# Mutating a nanobody against a nucleotidyltransferase domain

The target is a nucleotidyltransferase domain-containing protein from Thermodesulfobacteriota, and the sequence used here may be just one domain of it. The site spans a helical face, the neighbouring strands and their surrounding loops, and mixes hydrophobic with charged side chains.

Target sequence: MVSFEEVRRRLSPVWEAFPEVKFAYLFGSQASGQAGPLSDIDLAVYLEPYSHRRFLELYAACLRALKRDKMDLVVLNRAENLILLENIIREGKLLLERDRGARFEFEVETLHLALDFREMRRRILGR

Starting nanobody: QVQLQESGGGLVQAGSSLRLACAATGSTSNIGIMGWYRQAPGKQRGMVAIILNSGRTYYADSVKGRFTISRDNAKNTVYLQMNSLKPEDTATYYCHALDAKGMYINNNQAHYWGQGTQVTVSS

In silico complex, binder last:
């Protein structure tokens, strides 16, 4: 049972240790306010530059700061699931914004690609 | 698909040592993080120690200096050496592995948990 403000407070030292995080969201049941005490925490981050080693270090730092046994950590600029990315953009809560321009460009491009993907799939599958 | 098997738990007196082992089998090549978590009755499961595939380690404050996590890559096995055990270390200890291979394709992070091994420390 962790509020958005508590998540933001706990992650503040993590962001200082990881300047490559340009913006971040809390998403999923924690962002919607439907989370119970046992709900997972779902984080999404934009990493620039990206390093898989640094991603794993970031994952560990977040787990320690949030005092959880697991969470999901999505890398926004490496993820290929456009529907997931669209949901994060539309329904997530912004935790950190170091680069507003990068966030704007990412959101516009992602929403555009997600709409094109769904339109193409609808035409092919009749859905 | 990753299977984790813990061993090494038991009942010991305070001040004693135990060594836990977690053997990983199956598709283990993309495991980026392994670690140990523990849960005492009525409490949430909490991190004890984590080892990254780089070899870097992280510890909970309550176990720093007493516990050491290590890895034998040839055996795909992670160990937790627990020294100077205290009654408050009593818990079920779970091995955890994170497979991050799929995060770029479908954003799945696969979490694997062992069945747990009991550690009981008497005063």
């Amino acid at each position: 049972m962790v509020s958005f403000e508590e998540v933001r407070r706990r992650l503040s030292p993590v962001w200082e240790a990881f300047p490559e995080v340009k913006f971040a969201y809390l998403f999923g049941s924690q962002a919607s306010g439907q989370a119970g005490p046992l709900s997972d925490i779902d984080l999404a981050v934009y990493l620039e530059p990206y390093s898989h080693r640094r991603f794993l270090e970031l994952y560990a730092a977040c787990l320690r700061a949030l005092k959880r046994d697991k969470m999901d950590l999505v890398v926004l600029n490496r993820a290929e699931n456009l529907i997931l990315l669209e949901n994060i953009i539309r329904e997530g809560k912004l935790l950190l914004e170091r680069d507003r321009g990068a966030r704007f460009e990412f959101e516009v491009e992602t929403l555009h690609l997600a709409l094109d993907f769904r339109e193409m799939r609808r035409r092919i599958l009749g859905r | 698909q990753v299977q984790l098997q813990e061993s090494g738990g038991g009942l010991v007196q305070a001040g004693s040592s135990l060594r836990l082992a977690c053997a990983a089998t199956g598709s283990t090549s993309n495991i980026g993080i392994m670690g140990w978590y523990r849960q005492a009755p009525g409490k949430q499961r909490g991190m004890v120690a984590i080892i990254l595939n780089s070899g870097r380690t992280y510890y909970a404050d309550s176990v720093k200096g007493r516990f050491t996590i290590s890895r034998d890559n040839a055996k795909n096995t992670v160990y937790l050496q627990m020294n100077s055990l205290k009654p408050e270390d009593t818990a079920t200890y779970y091995c955890h592995a994170l497979d991050a291979k799929g995060m770029y394709i479908n954003n799945n992070q696969a979490h694997y948990w062992g069945q747990g091994t009991q550690v009981t420390v008497s005063s």

All structures and binding effects here are computed, not measured. Numbering runs sequentially along each chain and follows no antibody scheme. Each mutant is made from, and compared with, the parent sequence, meaning the best design so far.

In the starting model, the nanobody's CDR1 and CDR2 lie against the target helix around Leu56, Glu57 and Ala60. Its framework meets target Arg64 and Asp69, while CDR3 reaches target Tyr50, Asp72 and Arg78.

## 1. Tyr58 to Phe and His111 to Val

This mutant is predicted to bind more weakly, so the parent sequence stays. Beforehand, CDR2 Tyr58 rests on target Ala60, and CDR3 His111 on target Lys70. The mutations remove a hydroxyl and swap an imidazole for a small branched group. No reliable pose emerges, and neither change can be blamed alone.

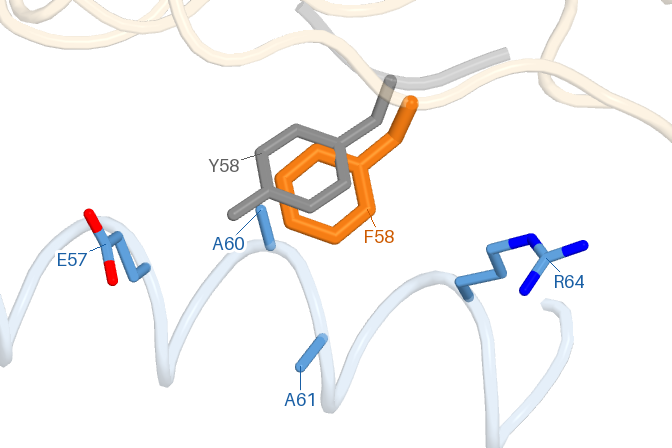
Tyr58 to Phe near target Glu57, Ala60, Ala61 and Arg64, with the old side chain gray, the new one orange and target residues blue. Here and below, any dashes link polar atoms that lie close in one sampled model; only those that persist from model to model count as bonds in the text.

## 2. Gly32 to Glu

The predicted effect is positive, and Glu32 is carried forward. Glycine at this CDR1 position only grazes target Leu56. Glutamate lies against both Leu56 and His52 of the target and hydrogen-bonds to the histidine. The gain plausibly comes from its reach, with the methylenes covering hydrophobic surface while the carboxylate finds a polar partner.

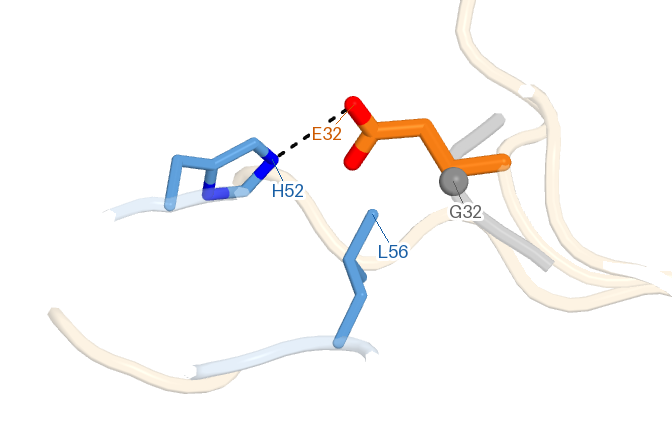
Gly32 to Glu beside target His52 and Leu56.

## 3. Tyr58 to Arg

The result is a large predicted loss, and the mutation is dropped. Binder Tyr58 covers target Ala60, whose small side chain leaves room for a flat ring against the helix. A flexible, charged arginine may be a poor substitute, though the mutant cannot be placed confidently enough to tell.

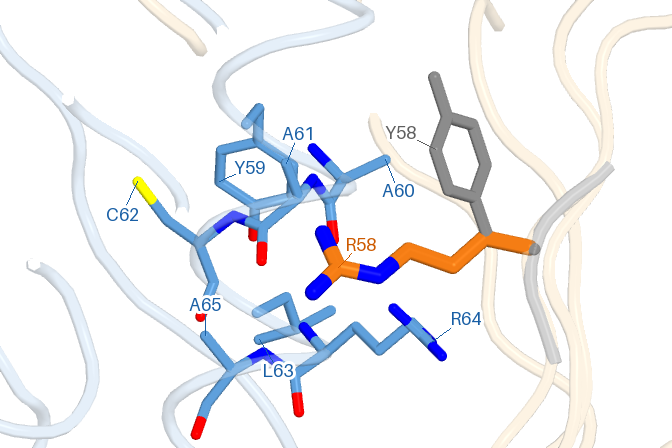
Tyr58 to Arg, laid onto the parent sequence's pose, by the target stretch from Tyr59 to Ala65.

## 4. Arg56 to Tyr

This mutation is predicted to be strongly deleterious and is not kept. CDR2 Arg56 sits near the like charge of target Arg53, but it also leans on target Glu57 and forms a salt bridge with it. Tyrosine cannot supply that charge pairing, a likely cause of the loss, although its own contacts remain uncertain.

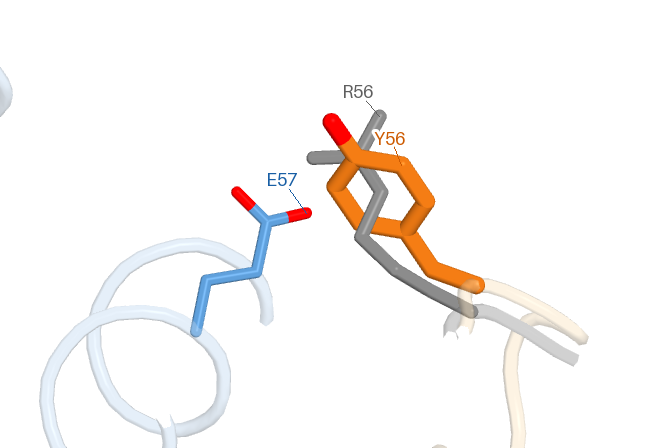
Arg56 to Tyr next to target Glu57.

## 5. Leu52 to Ile and Tyr104 to Trp

Together these give a predicted loss, leaving the parent sequence unchanged. In CDR2, isoleucine touches target Leu56 and Glu57 just as leucine does. In CDR3, Tyr104 contacts target Val75 and Arg78 and makes a main-chain hydrogen bond with Val75, whereas tryptophan retains only Arg78. The larger ring may pull the backbone off the target strand, but the altered branching at binder position 52 could also contribute.

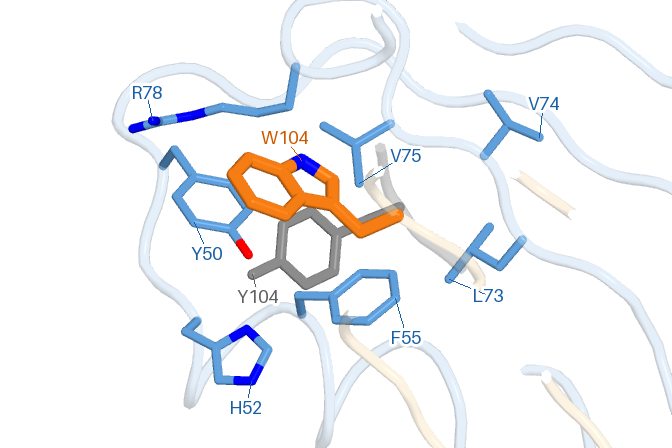
Tyr104 to Trp among target residues including Tyr50, Val75 and Arg78.

## 6. Asn53 to Lys and Tyr59 to Trp

The mutant is predicted to bind far more weakly, and both CDR2 mutations are discarded. In the parent sequence, Asn53 just brushes target Leu56, and the backbone of Tyr59 hydrogen-bonds to target Arg64. Neither side chain does much directly and the mutant has no dependable pose, so the contacts do not explain so large a loss.

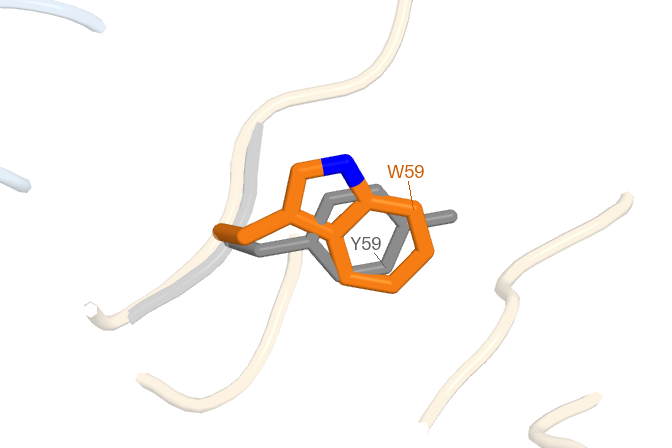
Binder Tyr59 to Trp, laid onto the parent sequence's pose, with no target residue close enough to draw.

## 7. Tyr58 to Met

A large predicted loss follows, so tyrosine stays. Its contact with target Ala60 gives way to an uncertain binding mode. Methionine is hydrophobic and uncharged, yet fares badly as arginine does, suggesting that this spot favors the rigid ring, its hydroxyl or both.

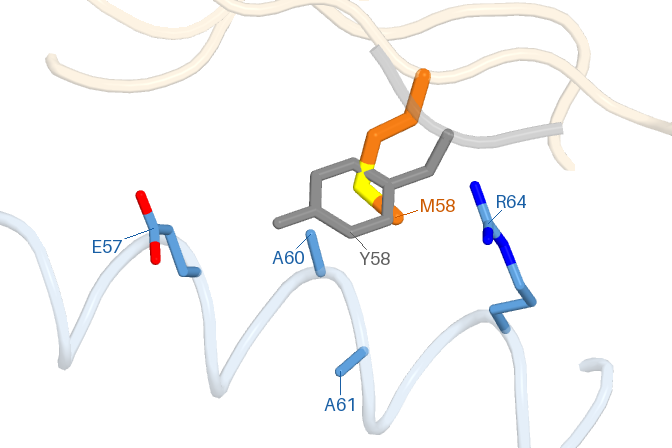
Tyr58 to Met facing target Glu57, Ala60, Ala61 and Arg64.

## 8. Ile105 to Tyr

This change is predicted to be roughly neutral and is not adopted. Either side chain at this CDR3 position rests against target Glu80. Neighbouring binder Tyr104 gains a hydrogen bond to target His52, without evident benefit. In this pose, the position seems to tolerate extra bulk without rewarding it.

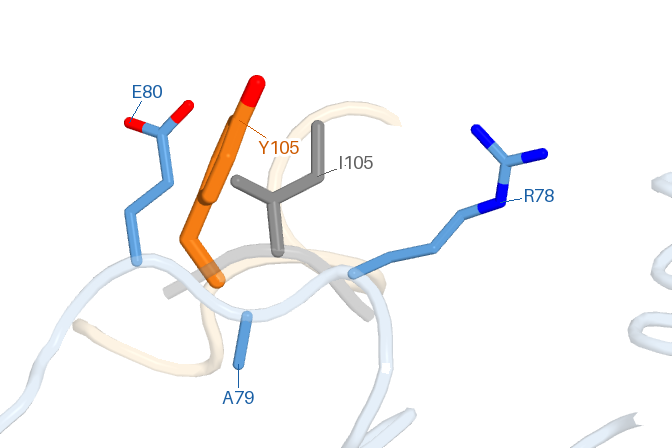
Ile105 to Tyr alongside target Arg78, Ala79 and Glu80.

## 9. Gly102 to Pro and Asn107 to Arg

The pair is predicted to be beneficial, and both enter the parent sequence. Neither original CDR3 residue holds a steady contact. Arg107 now forms salt bridges with target Asp40, Asp42 and Asp72, and its backbone hydrogen-bonds to Asp72. Pro102 only skims target Tyr50 and His52.

The pose also shifts. Binder Met103 leaves target Phe55 and Tyr59 and makes backbone hydrogen bonds to target Tyr50 and Val75. Binder Tyr58 picks up target Ala61, while framework Gln44 loses its hydrogen bond to target Pro37. A guanidinium among clustered carboxylates is an attractive explanation, but proline may also stiffen the loop, and their contributions cannot be separated.

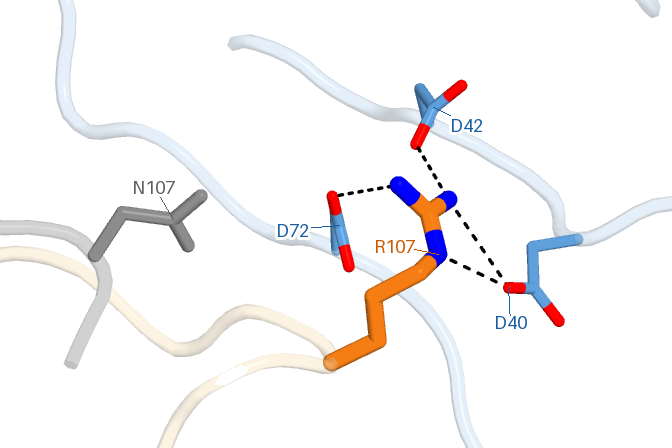
Asn107 to Arg at target Asp40, Asp42 and Asp72, with the old binder laid onto the new pose.

## 10. Met103 to Asp and Ala110 to Gly

This mutant is predicted to bind more tightly and becomes the parent sequence. Asp103 keeps methionine's main-chain bond with target Val75 and its contact with target Arg78, while the backbone bond to target Tyr50 passes to binder Pro102. Binder Tyr104 takes over from Asn106 against target Asp72, adding a hydrogen bond. Position 110 has no stable contact either way. An acid may suit the nearby arginine, though no salt bridge appears, or Gly110 may help CDR3 settle.

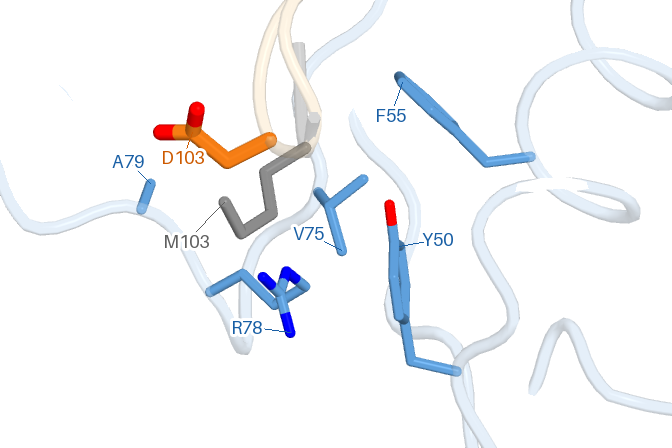
Met103 to Asp near target Tyr50, Phe55, Val75 and Arg78.

## 11. Glu32 to Gly and Asp103 to Gly

The outcome is a predicted gain, and both glycines are retained. Binder position 32 reverts, giving up target His52 and again only grazing Leu56. Gly103 loses the contact with target Arg78, but keeps the Val75 bond and takes back the Tyr50 bond from binder Pro102, which now lies against that ring. In CDR2, Ser54 meets target Arg53, and Tyr58 hydrogen-bonds to the backbone of target Glu57.

Glycine's conformational freedom may let CDR3 fit the strand better. Since Glu32 helps on its own in the earlier pose, its removal may be a cost that is outweighed, or may no longer be a cost at all.

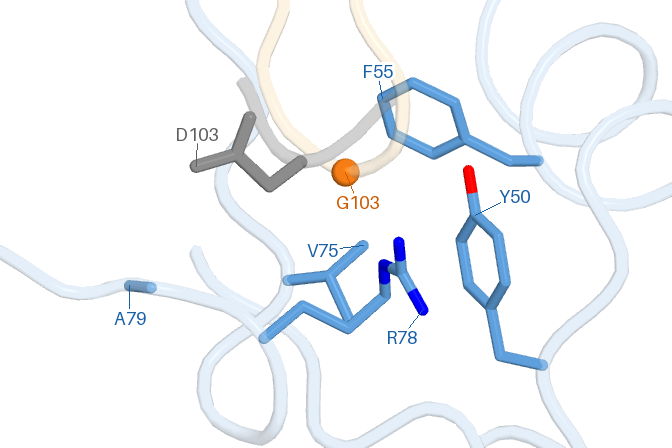
Asp103 to Gly near target Tyr50, Phe55, Val75 and Arg78.

## 12. Ile33 to Phe and Arg107 to Gln

Here the predicted effect is negative, and neither mutation is kept. CDR1 Ile33 touches target Leu56 and Tyr59, whereas phenylalanine touches only Tyr59. Gln107 preserves the backbone bond to target Asp72 and hydrogen-bonds to Asp40, but the salt bridges disappear. A neutral amide probably serves the acidic cluster less well, though poorer CDR1 packing may share the blame.

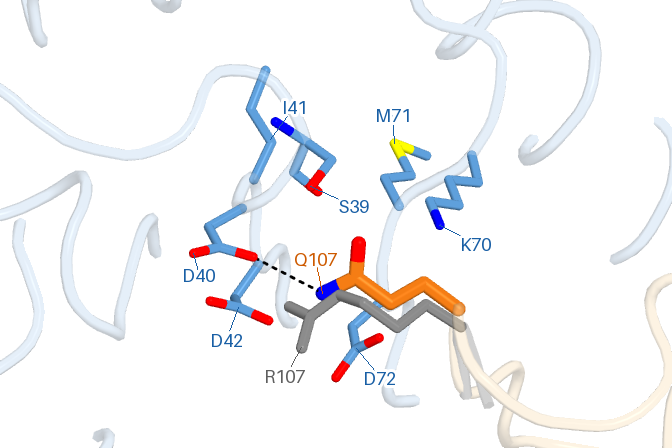
Arg107 to Gln amid target Asp40, Asp42, Lys70, Met71 and Asp72.

## 13. Arg56 to Glu and Tyr58 to Glu

These mutations are predicted to be deleterious, so the parent sequence stands. Binder position 56 exchanges its salt bridge with target Glu57 for a close approach of like charges. Glu58 gains a salt bridge with target Arg64 and still touches Ala60, but loses tyrosine's contact with Ala61 and its bond to the Glu57 backbone. The new ion pair apparently cannot offset the repulsion and the missing ring together.

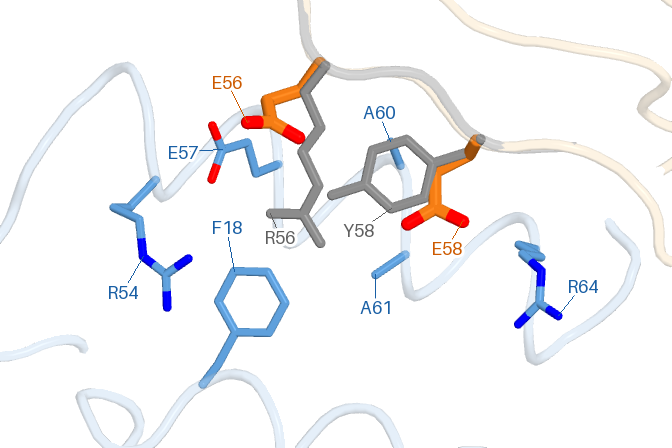
Arg56 to Glu and Tyr58 to Glu opposite target Arg54, Glu57, Ala60, Ala61 and Arg64.

## 14. Ile105 to Val and Arg107 to Pro

The predicted effect is strongly negative, and the mutant is set aside. In the current pose, binder Ile105 lies on target Phe55 and Tyr59 and pairs its backbone with Leu73, and valine preserves all of this. Pro107 still touches target Asp40 and Asp72, but loses the salt bridges and the backbone bond to Asp72. Proline lacks both charge and an amide hydrogen, which may explain a larger loss than in the glutamine mutant, although each carries another mutation.

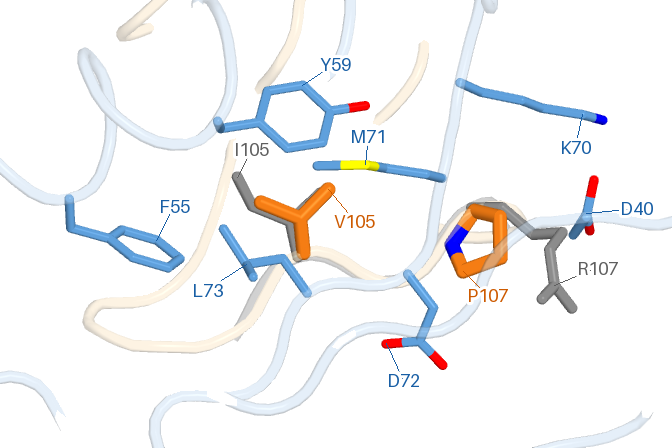
Ile105 to Val and Arg107 to Pro with target Asp40, Phe55, Tyr59, Asp72 and Leu73.

## 15. Gly103 to Ser and Asn106 to Leu

This combination is predicted to bind more weakly and is not carried forward. Ser103 keeps the bond with target Val75 and touches Arg78, but the bond to target Tyr50 moves to binder Pro102, which stops resting on the ring. Leu106 presses against target Asp72, which asparagine scarcely reaches. The arrangement resembles that with Asp103, so a side chain here may hinder the closest fit. Placing leucine against a carboxylate may also cost something.

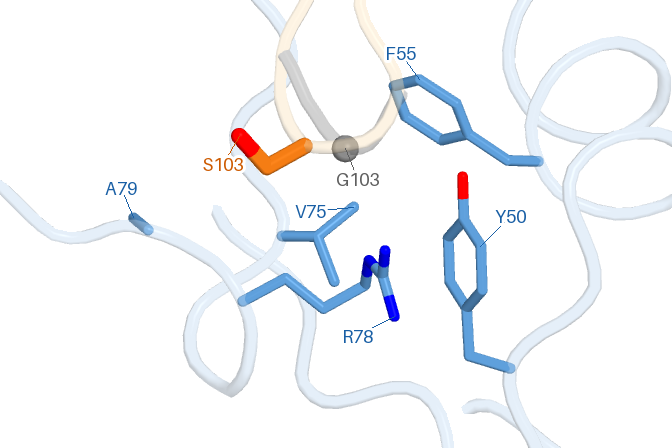
Gly103 to Ser near target Tyr50, Phe55, Val75 and Arg78.

## The resulting design and the target's preferences

The best design is mutant 11, predicted to bind far more tightly than the starting nanobody, with a confidently modelled interface. Its net mutations all lie in CDR3: Gly102 to Pro, Met103 to Gly, Asn107 to Arg and Ala110 to Gly.

Final sequence: QVQLQESGGGLVQAGSSLRLACAATGSTSNIGIMGWYRQAPGKQRGMVAIILNSGRTYYADSVKGRFTISRDNAKNTVYLQMNSLKPEDTATYYCHALDAKPGYINRNQGHYWGQGTQVTVSS

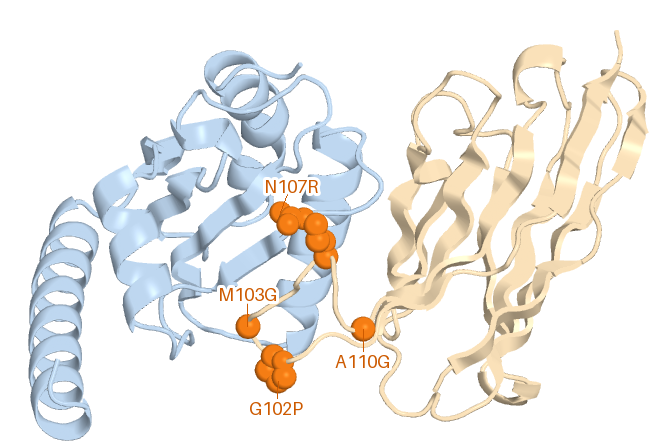
The whole final complex, with the target pale blue, the binder pale orange and side chains that differ from the start as orange spheres.

The predictions favor a CDR3 that pairs its backbone with the target strand at Leu73 and Val75 and presents an arginine, at binder position 107, to target Asp40, Asp42 and Asp72. Along that loop, they favor Pro102 against target Tyr50, glycine at 103, and a hydrophobic residue such as Ile105 over target Phe55 and Tyr59. Because the retained mutations arrive in pairs, the evidence supports this arrangement more firmly than any single residue.

On the helical face, the favored design keeps aliphatic Ile33 and Leu52 on target Leu56, positive Arg56 beside target Glu57, and the Tyr58 ring over target Ala60 and Ala61. Framework Tyr37 and Arg45 hold target Asp69, though neither is tested by mutation.

The predictions argue most directly against replacing binder Tyr58 or Arg56. With less certainty about the individual cause, they also disfavor removing the charge or backbone amide hydrogen at binder position 107, and adding bulk at positions 33, 103, 104 or 106.